The target is an NAD-binding protein from Halorhabdus, possibly a single domain of it: MTETAAEPSEVIVVGTTSDVRVLAEELAESRPVAFVTDRRKQHRLADRAGLSTHVTSLDAGLGDEKLSGDVAIVATDRDSTNLLIAQHFRVGHDVDTVIVRVNDAAREGAFEGIATETITPVDLYDRTVQETLEIR

The starting binder is a nanobody (VHH) of 115 residues: QVQLVESGGGLVQAGGSLRLSCAASGFTGPIYVTAWYRQAPGKEREWVAAIFLFYGITKYADSVKGRFTISRDNAKNTVYLQMNSLKPEDTAVYYCYVLSDDGYWGQGTQVTVSA

The site on the target spans the helical residues Asp79, Ser80, Leu83, Leu84, Gln87, His88, Val91, Ala106, Arg107, Gly109 and Ala110, and the loop residues Ala60, Asp104, Glu112, Gly113 and Ile114. Both chains are numbered sequentially, without an antibody numbering scheme.

Every structure and outcome here is computed rather than measured. Each mutant is built on the incumbent, the best design so far, and compared with it. All mutations are in the binder.

## Mutant 1: Y55R

Is Y55R likely to be harmful to binding?

Prediction: Yes, likely very harmful. In the incumbent, Tyr55 of CDR2 lies against the target's Gln87, His88 and Val91. With arginine there, the model cannot place the binder reliably. A flexible, charged side chain is probably a poor substitute for a flat ring on this stretch of helix.

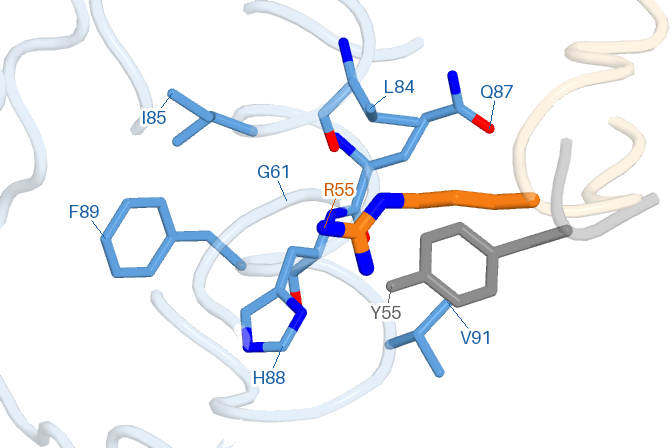
Y55R is overlaid on the incumbent's pose near target Gln87, His88 and Val91, with the old side chain gray, the new one orange and target residues blue. Each close-up shows one of several predicted models, with close polar atoms joined by dashes; the description keeps to bonds found in a majority of the models.

## Mutant 2: F54Y/I57K/Y97R

Is the F54Y/I57K/Y97R mutant predicted to be a stronger binder than the incumbent, or a weaker one?

Prediction: A much weaker one. In CDR2, Phe54 rests on the target's Leu84, while Ile57 meets Gln87, Val91 and Ile114. Tyr97 of CDR3 covers target Gly109 and Ala110. The mutant has no dependable binding mode. Placing charges against largely nonpolar surfaces is a plausible cause, but no single mutation can be blamed.

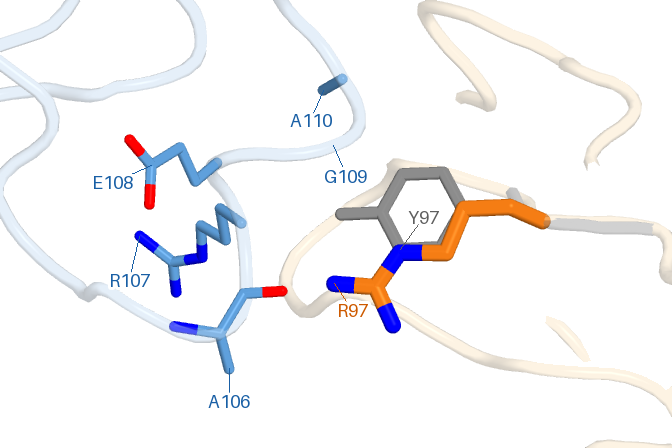
Y97R is overlaid on the incumbent's pose beside target Arg107, Gly109 and Ala110.

## Mutant 3: V33Y/F52E/I57M

Up, down, or flat: predicted binding after V33Y/F52E/I57M?

Prediction: Sharply down. Val33 of CDR1 touches the target's Leu83 and Ala110, and Phe52 of CDR2 sits among Leu83, Gln87, Gly113 and Ile114. With these and Ile57 replaced, the binder's placement becomes uncertain. Glutamate may be costly to bury, and tyrosine may crowd the space valine fills, though the effects cannot be separated.

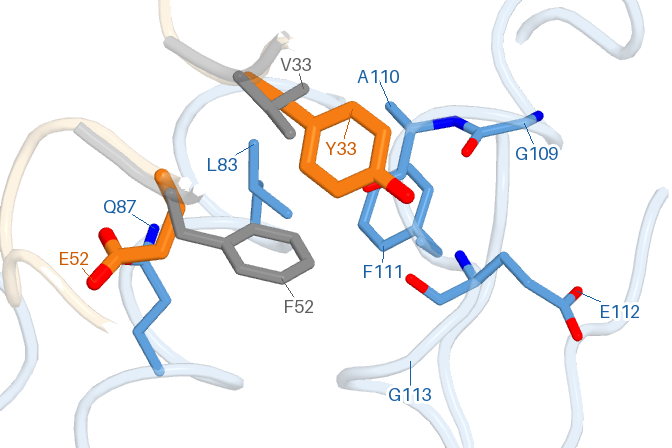
F52E and V33Y are overlaid on the incumbent's pose near target Leu83, Gln87, Ala110 and Gly113.

## Mutant 4: F52Y

Is F52Y likely to be harmful to binding?

Prediction: Yes, likely harmful. The mutation adds only a hydroxyl to the ring lodged between the target's Leu83, Gln87, Gly113 and Ile114, yet the modelled complex is no longer trustworthy. This recess may favor a wholly nonpolar ring.

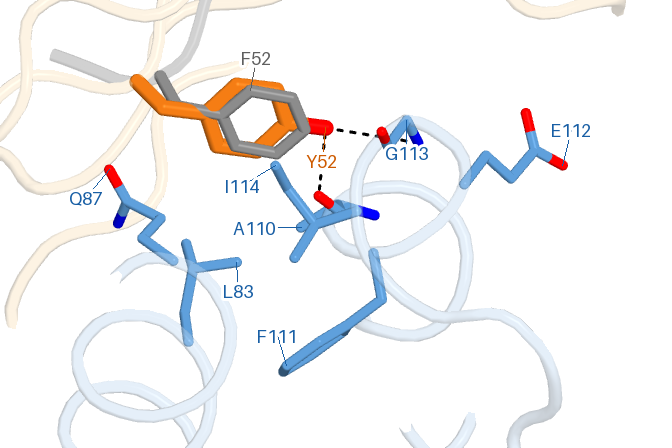
F52Y is shown with target Leu83, Gln87, Gly113 and Ile114.

## Mutant 5: L99Y

Which better describes the L99Y mutant in the model: a stronger binder than the incumbent, or a weaker one?

Prediction: A stronger binder. Leu99 of CDR3 touches the target's Arg107 and Ala110. Tyrosine keeps those contacts, extends to Ser80 and Leu83, and forms a hydrogen bond with the Ser80 backbone. The longer, flatter side chain appears to bridge the two helical stretches of the site. L99Y is carried forward.

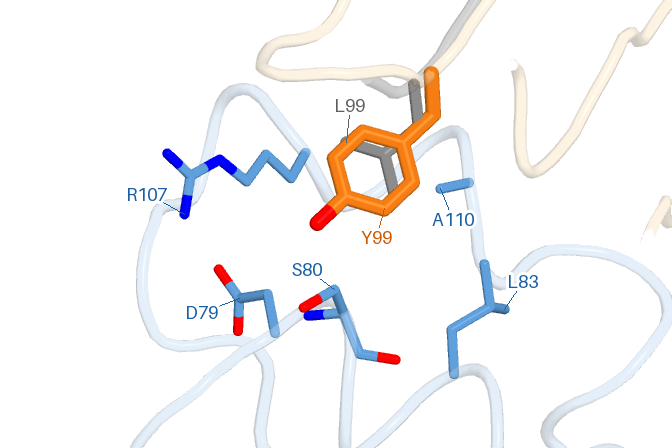
L99Y is shown with target Ser80, Leu83, Arg107 and Ala110.

## Mutant 6: Y32Q

Does predicted binding go up, go down, or stay flat after Y32Q?

Prediction: Up. Tyr32 of CDR1 leans on the target's Ser80, whereas glutamine lies against Leu83. Elsewhere, binder Phe54 and Tyr55 gain backbone hydrogen bonds to target Gln87, and binder Asp102 is no longer close to the like-charged target Asp104. Tyr99 loses its bond to the Ser80 backbone. The slimmer side chain may let the binder settle more comfortably overall. Y32Q joins L99Y in the incumbent.

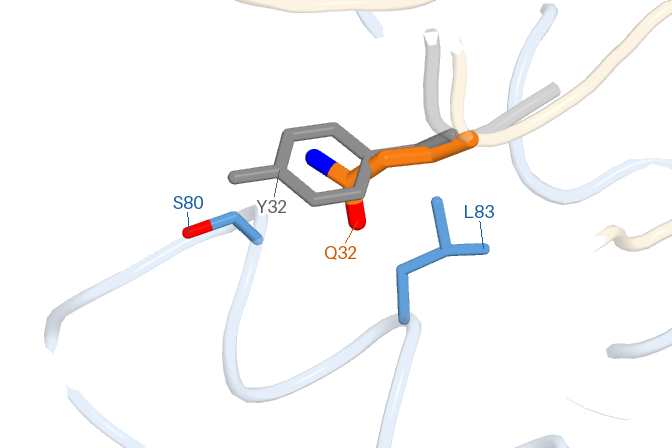
Y32Q is shown with target Ser80 and Leu83.

## Mutant 7: F52Y

On an incumbent carrying Y32Q/L99Y, is F52Y likely to be harmful to binding?

Prediction: Yes, likely harmful. This time the complex is well defined: tyrosine keeps the ring's contacts and adds hydrogen bonds to the backbone of target Gly113 and Ile114. However, binder Phe54 loses its backbone bond to Gln87, and binder Asp102 again approaches target Asp104. The new bonds apparently do not repay the cost of accommodating the hydroxyl.

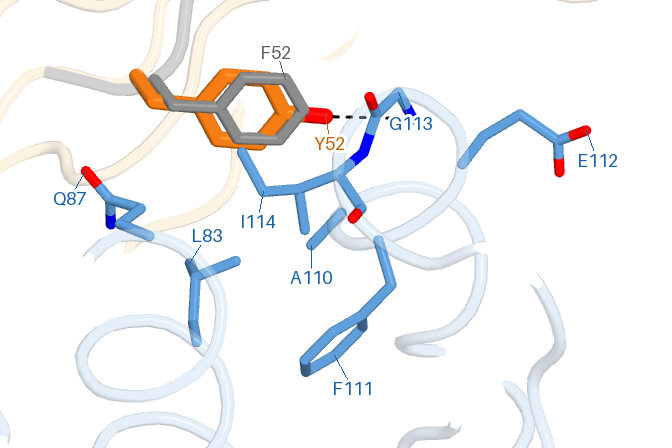
F52Y is shown among target Leu83, Gln87, Gly113 and Ile114.

## Mutant 8: F52D

Is the F52D mutant expected to bind more strongly than the incumbent, or more weakly?

Prediction: Far more weakly. Aspartate replaces the ring that contacts the target's Leu83, Gln87, Gly113 and Ile114, and no credible docked arrangement emerges. A short, charged side chain would leave this recess underfilled and would shed water with no positive partner to compensate.

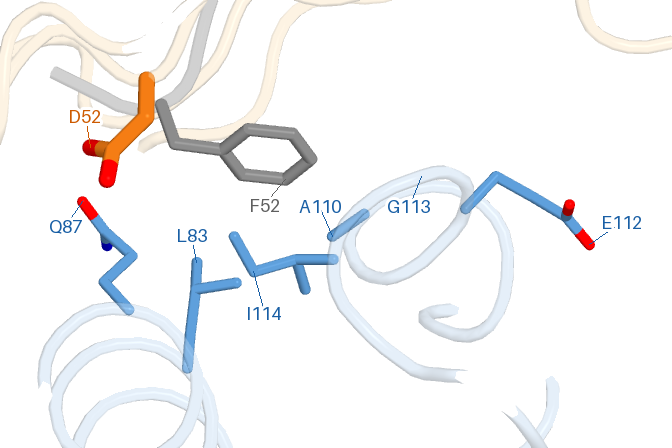
F52D is overlaid on the incumbent's pose near target Leu83, Gln87, Gly113 and Ile114.

## Mutant 9: Y97V

Up, down, or flat: modelled binding after Y97V?

Prediction: Down. In the incumbent, Tyr97 covers the target's Gly109 and Ala110 and hydrogen-bonds to the Ala110 backbone. Valine makes no lasting contact. Binder Tyr99 also shifts from target Leu83 and Arg107 toward Gly109, and framework Tyr37 trades its bond to the Gly109 backbone for one to Glu112. Valine seems too short to reach the target or to keep its neighbors in place.

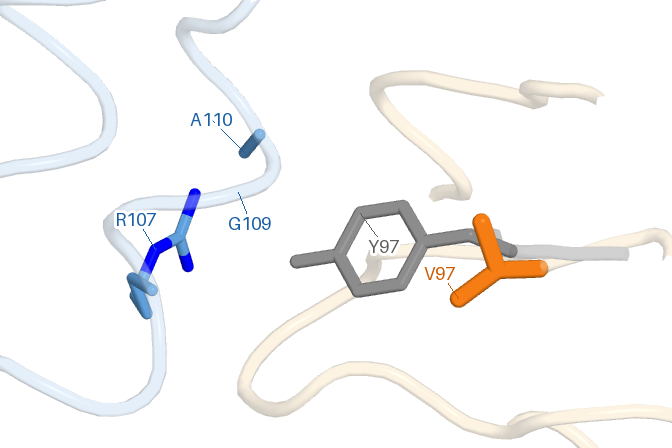
Y97V is shown with target Arg107, Gly109 and Ala110.

## Mutant 10: A50P/F52L/F54L

Is A50P/F52L/F54L likely to be harmful to binding?

Prediction: Yes, likely very harmful. All three mutations fall in CDR2, where Ala50 only grazes the target's Glu112, Phe52 fills its recess, and Phe54 contacts Leu84 and makes a backbone bond to Gln87. The mutant cannot be positioned with confidence. Leucines offer less surface than rings, and proline may distort the backbone, but their separate costs are unknown.

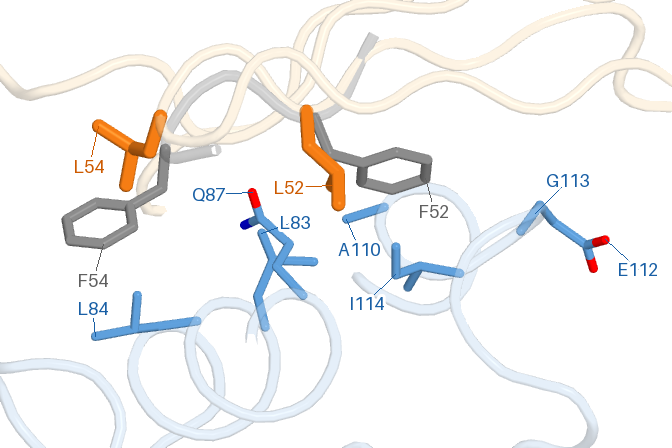
F52L and F54L are overlaid on the incumbent's pose near target Leu83, Leu84, Gln87 and Ile114.

## Mutant 11: Y99Q

Is the Y99Q mutant predicted to be a stronger binder than the incumbent, or a weaker one?

Prediction: A much weaker one. Tyr99 spans the target's Leu83, Arg107 and Ala110, while glutamine retains only Ala110. Binder Asp102 loses its salt bridge to target Arg107, although binder Asp101 gains a backbone hydrogen bond to that arginine. Since tyrosine also outperforms leucine here, a broad packing surface probably matters more than the ability to hydrogen-bond.

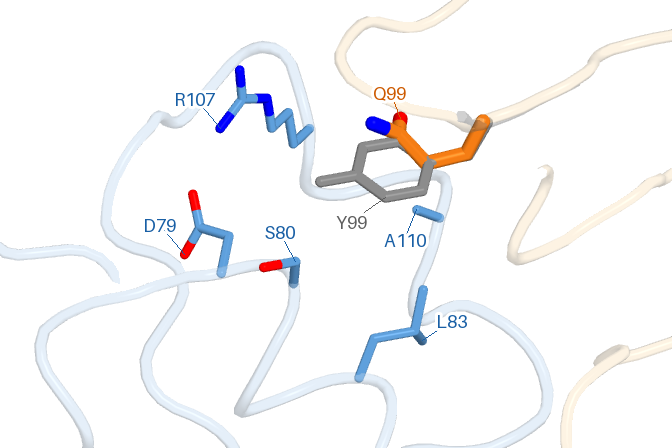
Y99Q is shown with target Leu83, Arg107 and Ala110.

## Mutant 12: F52G/L53M/Y99E

Does predicted binding go up, go down, or stay flat after F52G/L53M/Y99E?

Prediction: Steeply down. The mutant loses the rings of Phe52 and Tyr99, which flank the target's Leu83, and changes Leu53 of CDR2, which merely brushes Gln87. The model finds no convincing complex. Removing both rings is the likely cause, given the single mutants at those positions, and the effect of L53M remains unknown.

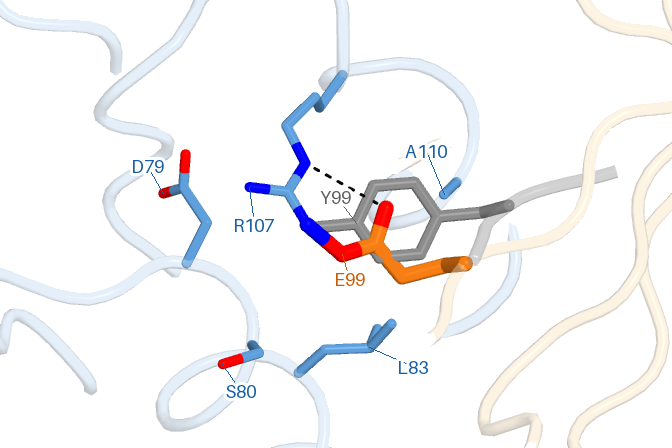
Y99E is shown with target Ser80, Leu83, Arg107 and Ala110.

## Mutant 13: Y97I

Is Y97I likely to be harmful to binding?

Prediction: Yes, likely very harmful. Like valine, isoleucine fails to keep Tyr97's hold on the target's Gly109 and Ala110, and binder Tyr99 again leaves Leu83 and Arg107. New hydrogen bonds from binder Gln32 to the Ser80 backbone and from the Asp101 backbone to Arg107 do not compensate. A branched side chain seems ill-suited to this shallow surface, though the contacts do not explain why the loss is larger than with valine.

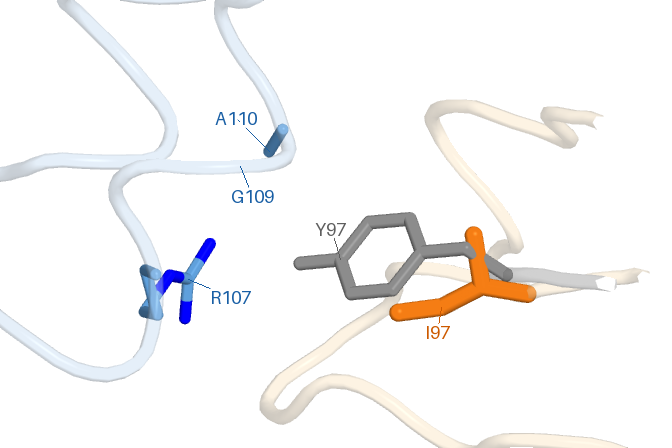
Y97I is shown with target Arg107, Gly109 and Ala110.

## Mutant 14: F54Y/Y97F/G103A

Which better describes the F54Y/Y97F/G103A mutant in the model: a stronger binder than the incumbent, or a weaker one?

Prediction: A stronger binder. Tyr54 keeps phenylalanine's contact with the target's Leu84 and its backbone bond to Gln87. Phe97 still covers Gly109 and Ala110 but gives up the hydrogen bond, which suggests the ring is what counts. In CDR3, Ala103 reaches target Arg107, where glycine has no steady contact.

Binder Gln32 and Tyr99 also gain hydrogen bonds to target Ser80, although binder Asp102 returns to the vicinity of Asp104. No one mutation can be credited, and all three are carried forward.

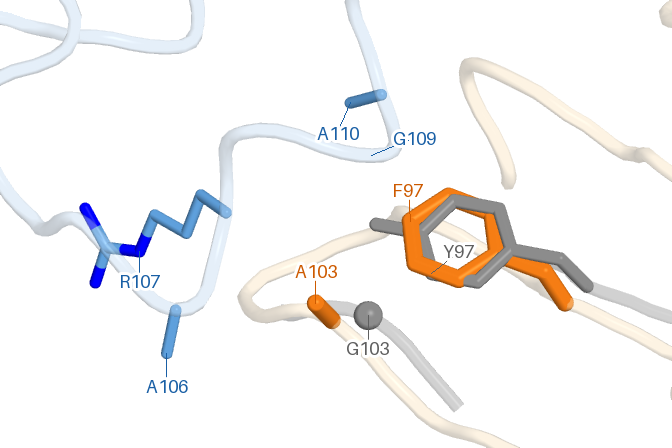
Y97F and G103A are shown with target Ala106, Arg107, Gly109 and Ala110.

## Mutant 15: I57F

Up, down, or flat: predicted binding after I57F?

Prediction: Down. Phenylalanine meets the same target residues as isoleucine, namely Gln87, Val91 and Ile114, but binder Tyr54 loses its backbone bond to Gln87. The bulkier ring may nudge CDR2 out of position while reaching nothing new.

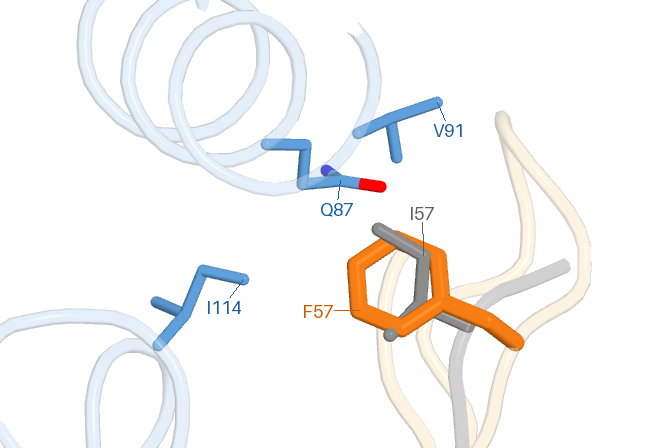
I57F is shown with target Gln87, Val91 and Ile114.

## The resulting design

The best design overall is mutant 14, which carries Y32Q/F54Y/Y97F/L99Y/G103A. It is predicted to bind far better than the starting nanobody, and its interface is modelled with confidence.

Its sequence is: QVQLVESGGGLVQAGGSLRLSCAASGFTGPIQVTAWYRQAPGKEREWVAAIFLYYGITKYADSVKGRFTISRDNAKNTVYLQMNSLKPEDTAVYYCFVYSDDAYWGQGTQVTVSA

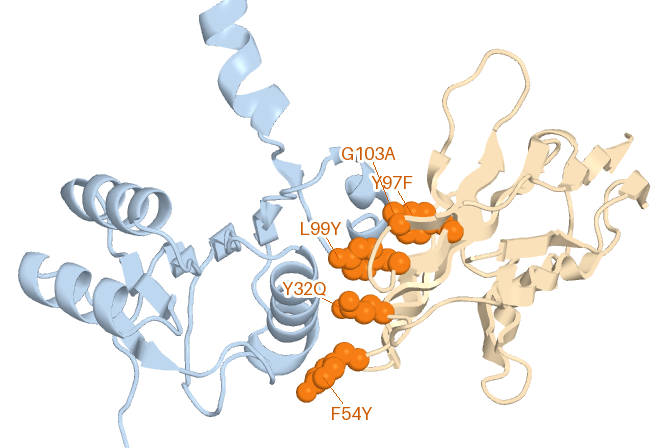
The whole complex is shown with the target pale blue, the binder pale orange and the side chains that differ from the start as orange spheres.

## What this target wants from a binder

The predictions favor aromatic side chains at four binder positions. Position 52 prefers phenylalanine, set among the target's Leu83, Gln87, Gly113 and Ile114. Tyrosine suits position 55, against Gln87, His88 and Val91. Position 97 calls for a ring, phenylalanine or tyrosine, over Gly109 and Ala110. Position 99 does best with a tyrosine reaching from Arg107 and Ala110 across to Leu83 and Ser80.

Around these, the predictions favor glutamine over tyrosine at binder position 32, and isoleucine over phenylalanine at 57. Binder Tyr54 and Ala103 have support only as part of a combination. Backbone hydrogen bonds from CDR2 to target Gln87 and the salt bridge from binder Asp102 to target Arg107 also appear worth preserving.

The predictions disfavor charge in place of the rings at 52 and 55, a hydroxyl at 52, valine or isoleucine at 97, and glutamine at 99. An added hydrogen bond does not by itself raise predicted binding, so it should be weighed against what the rest of the interface gives up.